The target was the addiction module toxin RelE from an unclassified Candidatus Micrarchaeota, and the binder was a 117-residue nanobody.

Target sequence: MDSFEINFEPGWDKYFAKLDHPVQERILKKIMQLQSGIQSRHLKHGLSFFVEEIGGYRIAFKSDDTAKKRKVYFAGSHKDYEKWYKSQ

Starting nanobody: QLQLVESGGGLVQAGGSLRLSCTASGSANNMGWFRQGPGKEREFVAVILGGGRITYYVDSVKGRFTISRDNAKNTLYLQMNSLKSEDTAVYYCAAGAFGDSSSYEYWGKGTRVTVSS

Predicted complex (target, then binder):
Amino acid sequence: MDSFEINFEPGWDKYFAKLDHPVQERILKKIMQLQSGIQSRHLKHGLSFFVEEIGGYRIAFKSDDTAKKRKVYFAGSHKDYEKWYKSQ
Amino acid sequence: QLQLVESGGGLVQAGGSLRLSCTASGSANNMGWFRQGPGKEREFVAVILGGGRITYYVDSVKGRFTISRDNAKNTLYLQMNSLKSEDTAVYYCAAGAFGDSSSYEYWGKGTRVTVSS
């Protein structure tokens, strides 16, 4: 109804796959919450990524609020987020 | 159009095991299992993402159910161990986006699992 469809950019899981299973589960639960339209916004270097924080971890995604679609580009540690972001 | 056909349902005693299969007519990056128990709404069970590398389960089945896939055969599996009466449901294979049932574009017709106590 008013929930967002969540998709994943190919390669989003490069850093995510290295995380311990319990950490992966916490992050996936947070990604599922992105269906509810809650926003936290951090823009870097002119790129329009939304960033959600879970402790020392980050989820980066793009949101098309009109189409009700969000695409996850990154999930991983804050340190790996900095590496990923610089390669964008 | 992606077509999904489930199989492997049946009657089993509590504590038993069943393996569900879902054959897809083509590839899908994200696939999952949902279930609908008597008089209940359809609920999420498990999903496999990233072409098979990442899995996620509802808390009530963790440690008992294992989702997997064979990409060469376009087949999704659900290994169900230590079955309980509350696992009784029609199990549906789904393909599409990640999320609740509204996020999945393609659905199978379901396979019935009955767990007798």

The target site was largely helical, combining hydrophobic Trp12, Phe16, Ala17, Leu28, Ile31 and Met32 with polar Asp13, Gln24, Glu25, Lys29 and Gln35. Strand residues Ile6 and Phe8 and loop residue Ser3 completed it. Numbering is sequential along each chain and follows no antibody scheme. All structures and outcomes were computed predictions, not measurements.

## Round 1

The reading on p.Arg53Tyr with p.Phe98His was a loss in predicted affinity against the start. Neither nanobody could be placed reliably on the target, so contacts offered no explanation.

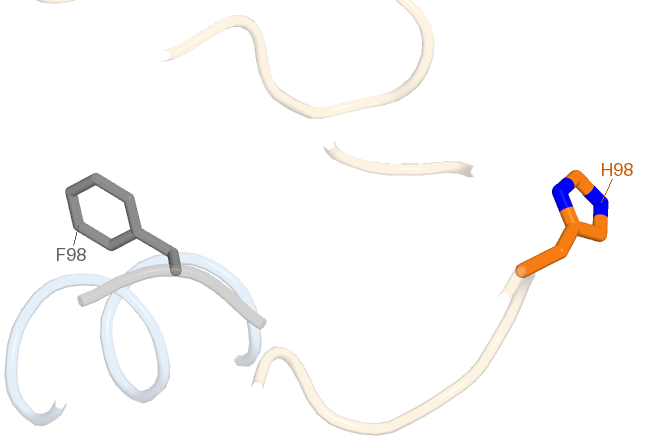
The p.Phe98His edit, old binder overlaid on the new pose, has the old side chain gray and the new orange, with no target residue (blue elsewhere) near enough to draw. Here and below, any dashes link polar atoms that lie close in one sampled model; the text goes by what most predictions agree on, which may be fewer bonds.

## Round 2

The variant with p.Arg53Val, p.Phe98Arg and p.Ser103Ile, scored against the target, lost predicted affinity. A positive charge moved between binder loops, but the binding mode remained unresolved.

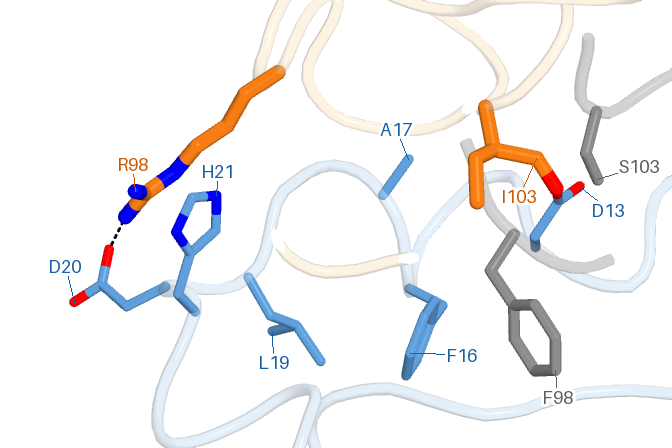
Edits p.Phe98Arg and p.Ser103Ile appear near target Asp13, Phe16 and His21, with the old binder overlaid on the new pose.

## Round 3

Against the target, the form with p.Gly50Lys, p.Tyr56Glu and p.Phe98Leu was predicted to perform worse than the running best. It added two charges and removed two rings, with no dependable structure to show which mattered.

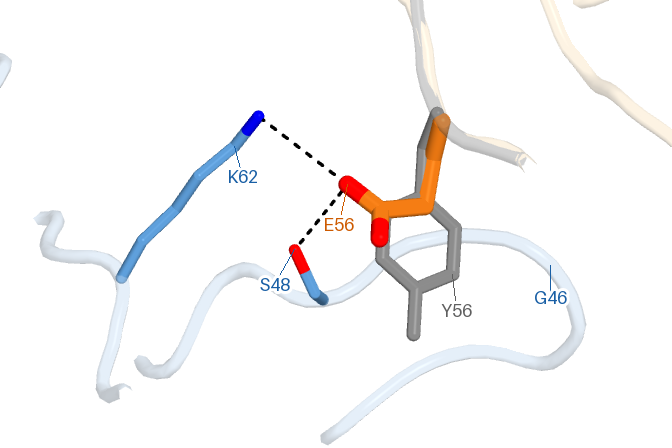
The p.Tyr56Glu edit appears near target Gly46, Ser48 and Lys62, with the old binder overlaid on the new pose.

## Round 4

For p.Phe98Leu with p.Asp100Tyr, the prediction was a loss in affinity. The binder's third loop gave up an acid and relocated a ring, and its placement stayed uncertain.

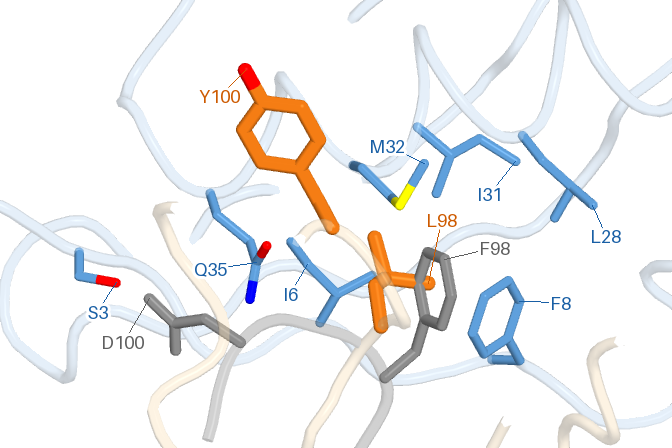
Edits p.Phe98Leu and p.Asp100Tyr appear with target Ile6, Phe8, Met32 and Gln35.

## Round 5

The variant with p.Asn30Thr and p.Leu49Phe showed lower computed affinity. Again, no trustworthy pose emerged to explain why.

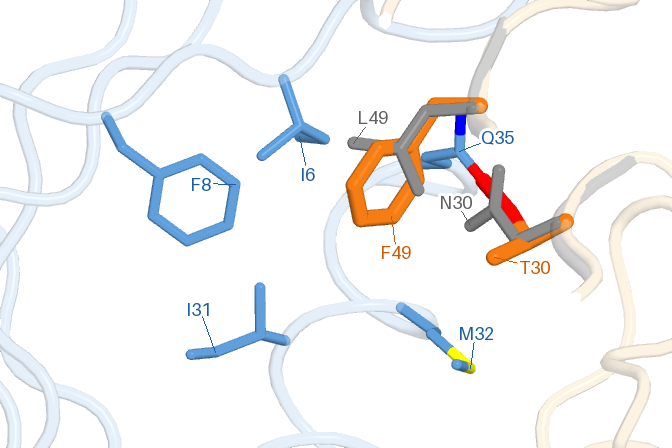
Edits p.Leu49Phe and p.Asn30Thr appear near target Ile6, Phe8 and Met32, with the old binder overlaid on the new pose.

## Round 6

The form with p.Tyr56Asp and p.Ser102Thr was expected to bind less well than the running best. Its contacts were too uncertain to interpret.

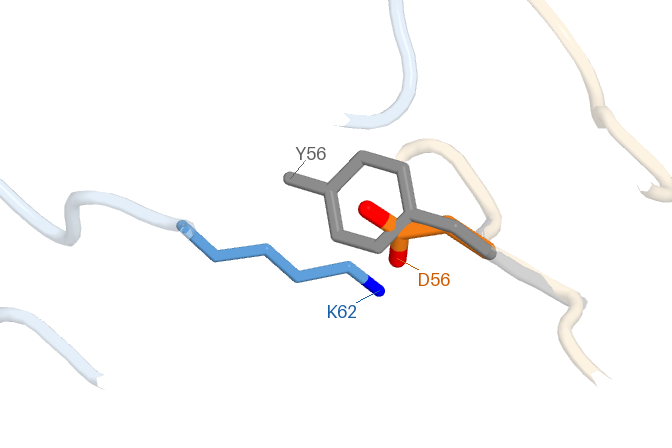
The p.Tyr56Asp edit appears near target Lys62, with the old binder overlaid on the new pose.

## Round 7

The reading on p.Thr55Asn with p.Gly99Ser was a loss in modelled affinity. No reliable complex revealed a cause, and the start remained the running best.

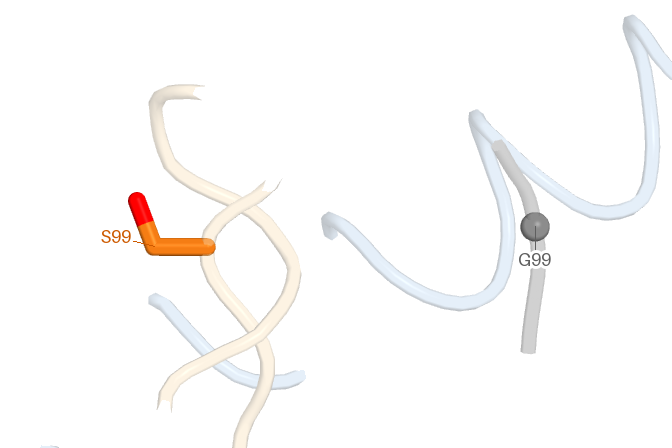
The p.Gly99Ser edit, old binder overlaid on the new pose, has no target residue within drawing range.

## Round 8

The variant with p.Gly50Val, p.Ala97Gly and p.Glu105Arg gained predicted affinity and became the running best. The nanobody now took a defined position, although none of the edited residues touched the target consistently. Their effect may have been indirect, through loop flexibility or overall charge, and could not be assigned to any one edit.

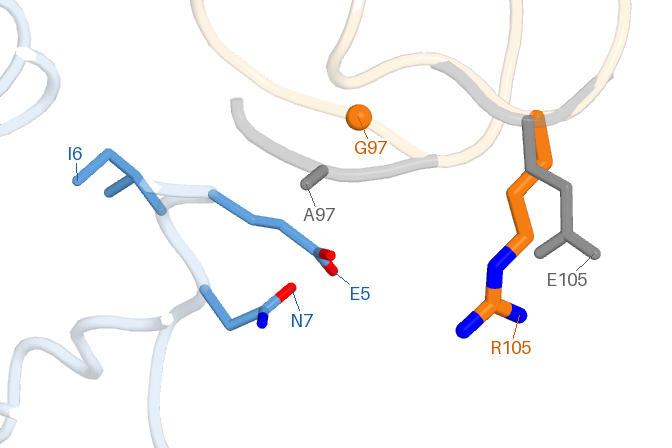
Edits p.Ala97Gly and p.Glu105Arg appear with target Glu5, Ile6 and Asn7.

## Round 9

Against the target, the form with p.Phe98Met and p.Asp100Thr was predicted to perform worse than the running best. Binder Phe98 had rested against target Ile6, Phe8, Ile31 and Met32; methionine missed Ile31. Binder Asp100 had made a hydrogen bond to target Ser3 and a backbone one to target Gln35, whereas threonine only grazed both. Either loss could have outweighed the new contacts that binder Asn29 and Asn30 made with the target strand.

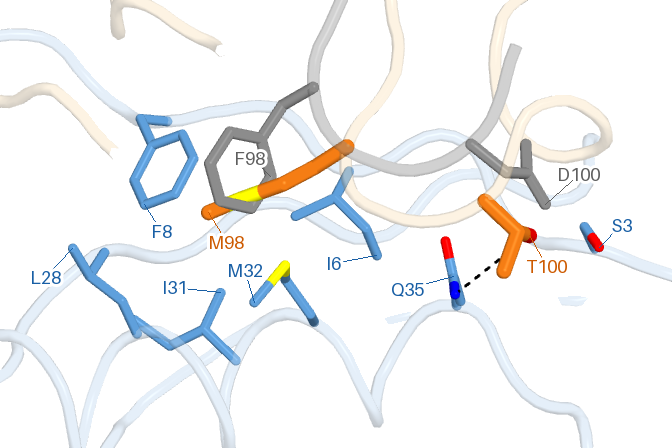
Edits p.Phe98Met and p.Asp100Thr appear with target Ser3, Ile6, Phe8, Ile31, Met32 and Gln35.

## Round 10

For p.Asn30Tyr with p.Ile54Tyr, the prediction was a gain in affinity, and both were carried forward. Binder Tyr30 lay against target Phe8, which asparagine had only brushed. Binder Tyr54 kept isoleucine's contacts with target Trp12, Asp13 and Phe16, exchanged Leu28 for Ala17 and Gln24, and hydrogen-bonded to Asp13. A ring tipped with a hydroxyl plausibly suited this aromatic patch and its acidic neighbour. Binder Leu49 also reached target Leu28, and binder Ser103 hydrogen-bonded to target Gln35, so the gain had several possible sources.

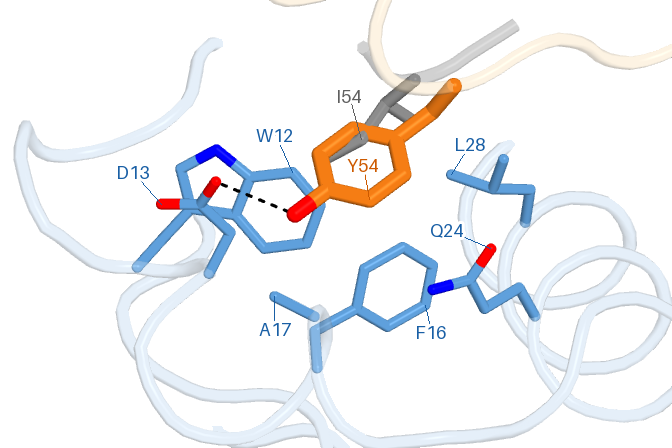
The p.Ile54Tyr edit appears with target Trp12, Asp13, Phe16, Ala17, Gln24 and Leu28.

## Round 11

The variant with p.Ala28Ser and p.Tyr54Ile showed a large loss in computed affinity. Binder position 28 made no lasting contact in either form. Isoleucine at 54 still touched target Trp12, Asp13 and Phe16, but lacked the hydrogen bond and the reach to Ala17 and Gln24, making it the likelier cause.

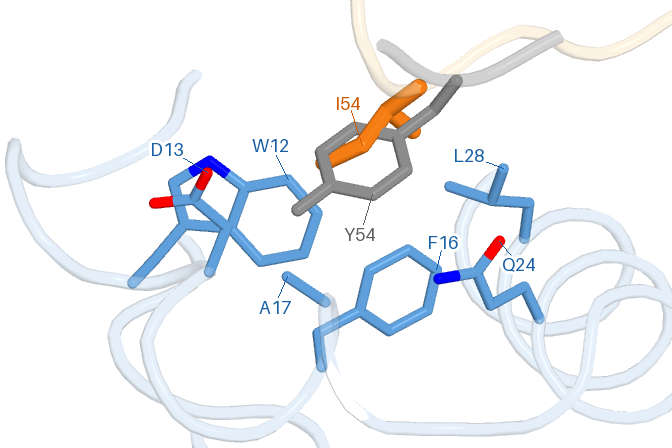
The p.Tyr54Ile edit appears with target Trp12, Asp13, Phe16, Ala17 and Gln24.

## Round 12

The form with p.Leu49Ala and p.Tyr54His was predicted to perform far worse than the running best. Both edits shortened side chains that had engaged the target helices, and the nanobody could no longer be placed with confidence. Weakening two supports together may have been responsible.

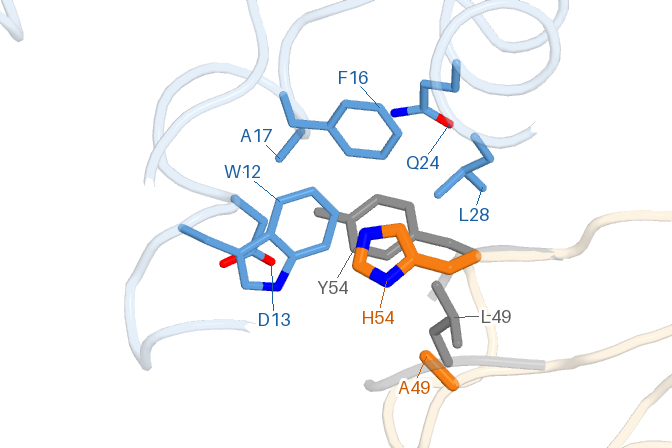
Edits p.Tyr54His and p.Leu49Ala, overlaid on the earlier design's pose, appear near target Trp12, Asp13, Phe16 and Leu28.

## Round 13

The reading on p.Tyr30Asn with p.Val50Gly was a gain in predicted affinity, and both starting residues returned to the running best. Binder position 30 gave up target Phe8, which binder Leu49 now contacted, and position 50 lost only a glancing touch on target Trp12 and Asp13. The contacts did not clearly explain the gain, though glycine may have let its neighbour Leu49 settle differently. Edits accepted as part of a group had thus proved dispensable.

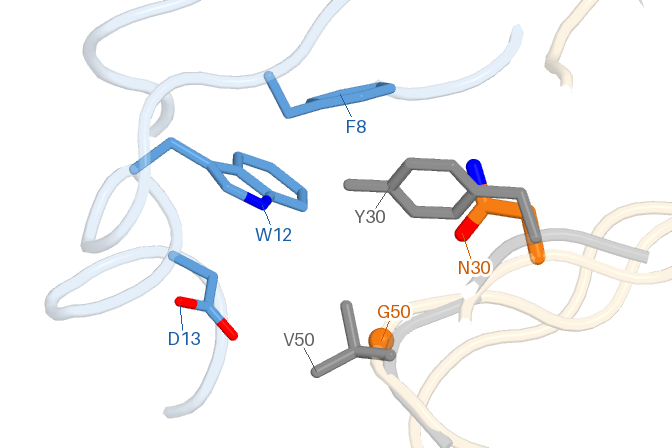
Edits p.Tyr30Asn and p.Val50Gly appear with target Phe8, Trp12 and Asp13.

## Round 14

The variant with p.Tyr54Met and p.Thr55His, scored against the target, lost modelled affinity. Methionine preserved much of tyrosine's packing, but not the contact with target Gln24 or the hydrogen bond to target Asp13. Binder His55 lost threonine's faint contacts. The pose also shifted: binder Asn29 and Asn30 engaged the target strand, while binder Leu49 left target Leu28 and binder Tyr56 left target Lys29 and Met32. The strand contacts apparently did not compensate.

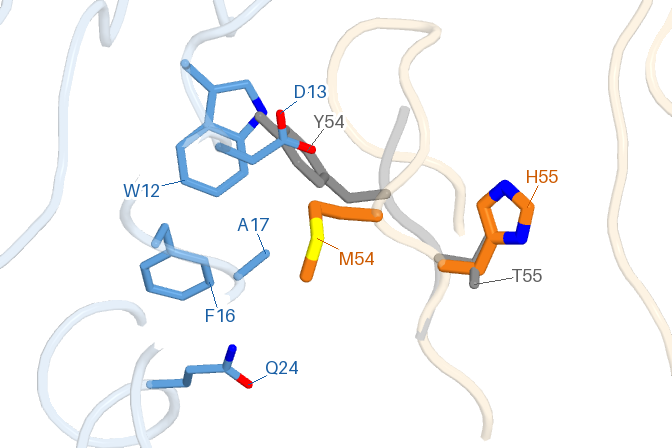
Edits p.Tyr54Met and p.Thr55His appear near target Trp12, Asp13, Phe16 and Gln24, with the old binder overlaid on the new pose.

## Round 15

Against the target, the form with p.Tyr54Ile and p.Asp100Phe was expected to perform far worse than the running best. Nonpolar side chains replaced those that had hydrogen-bonded to target Asp13 and Ser3. This may have loosened two parts of the interface at once, but no reliable pose remained to confirm it.

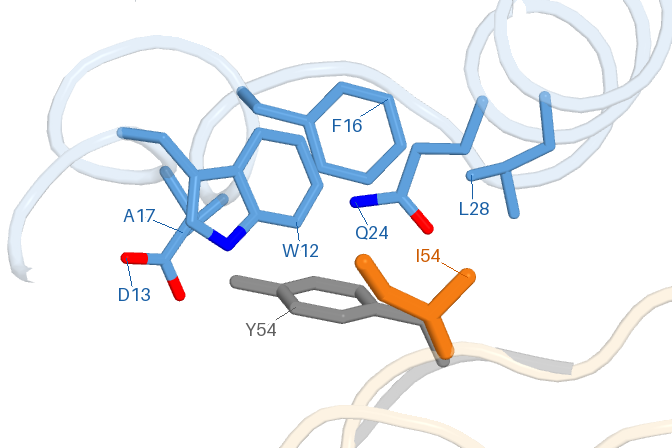
The p.Tyr54Ile edit, overlaid on the earlier design's pose, appears near target Trp12, Asp13 and Phe16.

## Round 16

For p.Tyr56Leu with p.Ser102Gln, the prediction was a gain in affinity, and both were kept. Binder Leu56 held on to target Leu28 and Lys29 but not Met32. Binder Gln102 made no steady contact, where serine had skimmed target Ser3. Leucine may have fitted better against the target's leucine and the hydrocarbon stem of its lysine, but the contacts alone did not account for the gain.

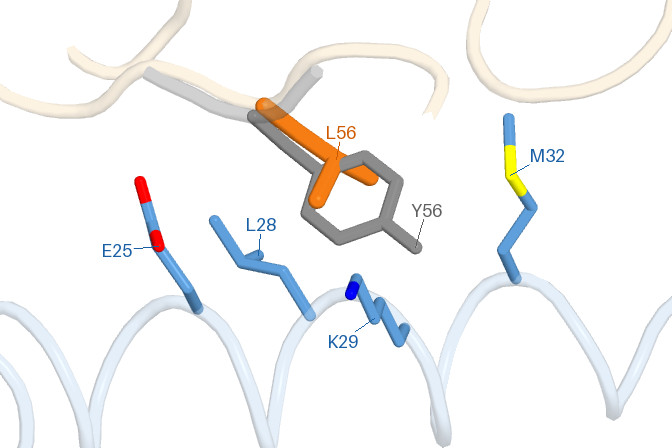
The p.Tyr56Leu edit appears with target Glu25, Leu28, Lys29 and Met32.

## Round 17

The variant with p.Asn30Phe and p.Tyr54Asn showed a large loss in predicted affinity. Binder Asn54 hydrogen-bonded to target Gln24 but packed against target Phe16 alone, suggesting that a polar group could not replace the ring's broad coverage. Binder Phe30 took over target Phe8 from binder Leu49, which now met target Trp12, and binder Arg53 reached target His21. These additions were evidently insufficient.

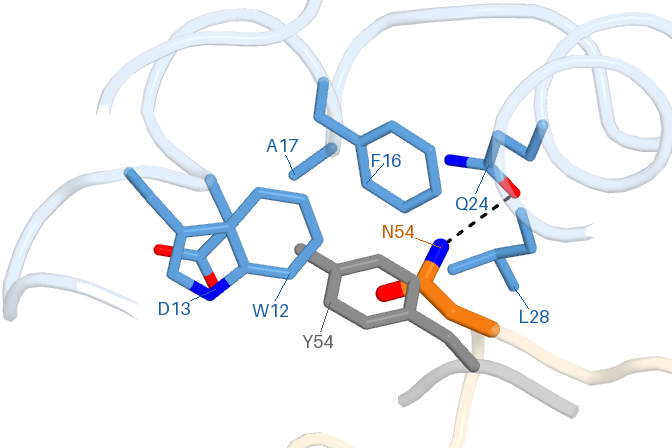
The p.Tyr54Asn edit appears with target Trp12, Asp13, Phe16 and Gln24.

## Round 18

The form with p.Tyr54Ile and p.Asp100Leu was predicted to perform far worse than the running best. Binder Ile54 gained target Leu28, which binder Leu49 lost, but no longer reached target Asp13, Ala17 or Gln24. Binder Leu100 kept the backbone hydrogen bond to target Gln35 and added packing there, while binder Phe98 contributed another backbone bond. A closer hold on that glutamine seemingly did not offset the other changes.

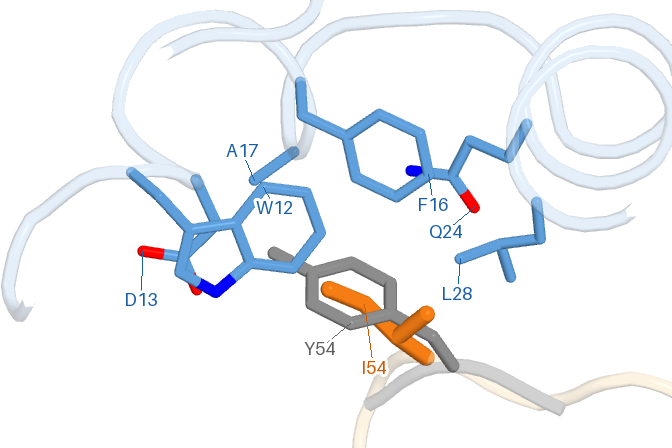
The p.Tyr54Ile edit appears with target Trp12, Asp13, Phe16 and Leu28.

## Round 19

The reading on p.Tyr54Ile with p.Asp100Asn was a loss in computed affinity. Binder Ile54 touched target Trp12, Asp13, Phe16 and Leu28 without tyrosine's hydrogen bond, and binder Leu49 traded target Phe8 and Leu28 for Trp12. Binder Asn100 and Phe98 made backbone bonds to target Gln35, and the asparagine also hydrogen-bonded to target Ser3. That polar contact may explain why the loss was milder than when Ile54 was paired with leucine or phenylalanine at 100.

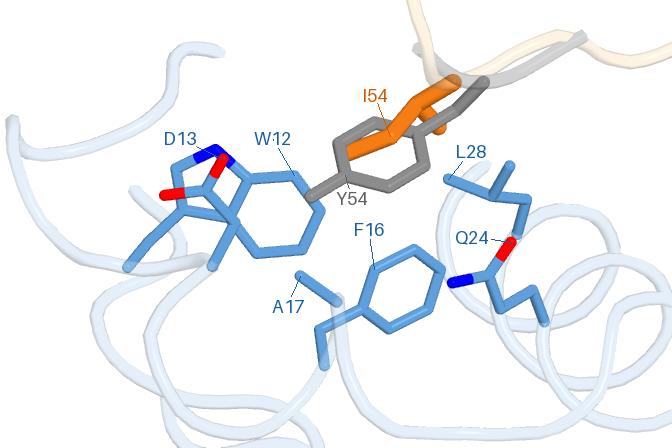
The p.Tyr54Ile edit appears with target Trp12, Asp13, Phe16, Gln24 and Leu28.

## What the predictions favored

The best design was that of round 16, predicted to bind far better than the start and with a confidently modelled interface. It carried p.Ile54Tyr, p.Tyr56Leu, p.Ala97Gly, p.Ser102Gln and p.Glu105Arg.

Final sequence: QLQLVESGGGLVQAGGSLRLSCTASGSANNMGWFRQGPGKEREFVAVILGGGRYTLYVDSVKGRFTISRDNAKNTLYLQMNSLKSEDTAVYYCAAGGFGDSQSYRYWGKGTRVTVSS

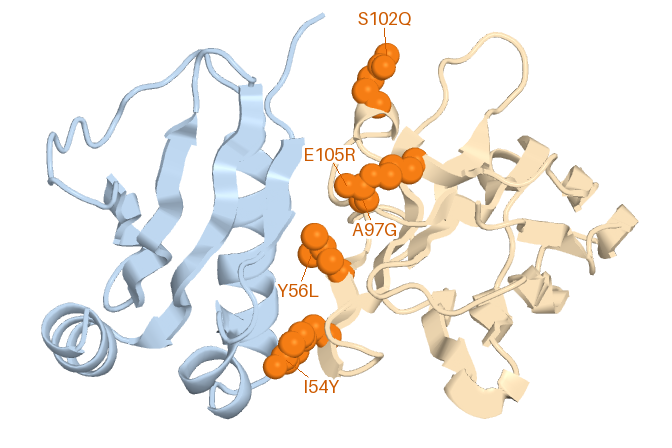
The final complex has the target in pale blue, the binder in pale orange, and side chains differing from the start as orange spheres.

The predictions favored two aromatic anchors on the binder. Tyr54 covered target Trp12, Asp13, Phe16, Ala17 and Gln24 and hydrogen-bonded to Asp13, while Phe98 occupied the hydrophobic patch of target Ile6, Phe8, Ile31 and Met32. Nonpolar side chains supported them: binder Phe44 on target Met32, binder Leu49 on target Phe8 and Leu28, and binder Leu56 on target Leu28 and Lys29.

Polar residues completed the interface. Binder Ser103 and the backbone of binder Asp100 hydrogen-bonded to target Gln35. Binder Asp59 and Lys62, never varied, formed salt bridges with target Lys29 and Glu25 respectively, although the two lysines also lay close together. Binder Gly97 and Arg105 arrived with the first defined pose and were retained without steady contacts.

The clearest thing to avoid was replacing binder Tyr54: every variant that substituted isoleucine, methionine, histidine or asparagine lost predicted affinity. The predictions also disfavored variants that replaced binder Phe98, shortened Leu49 or made position 100 hydrophobic. Because edits always came in groups, each preference remained an inference, and additional contacts did not by themselves signal a better design.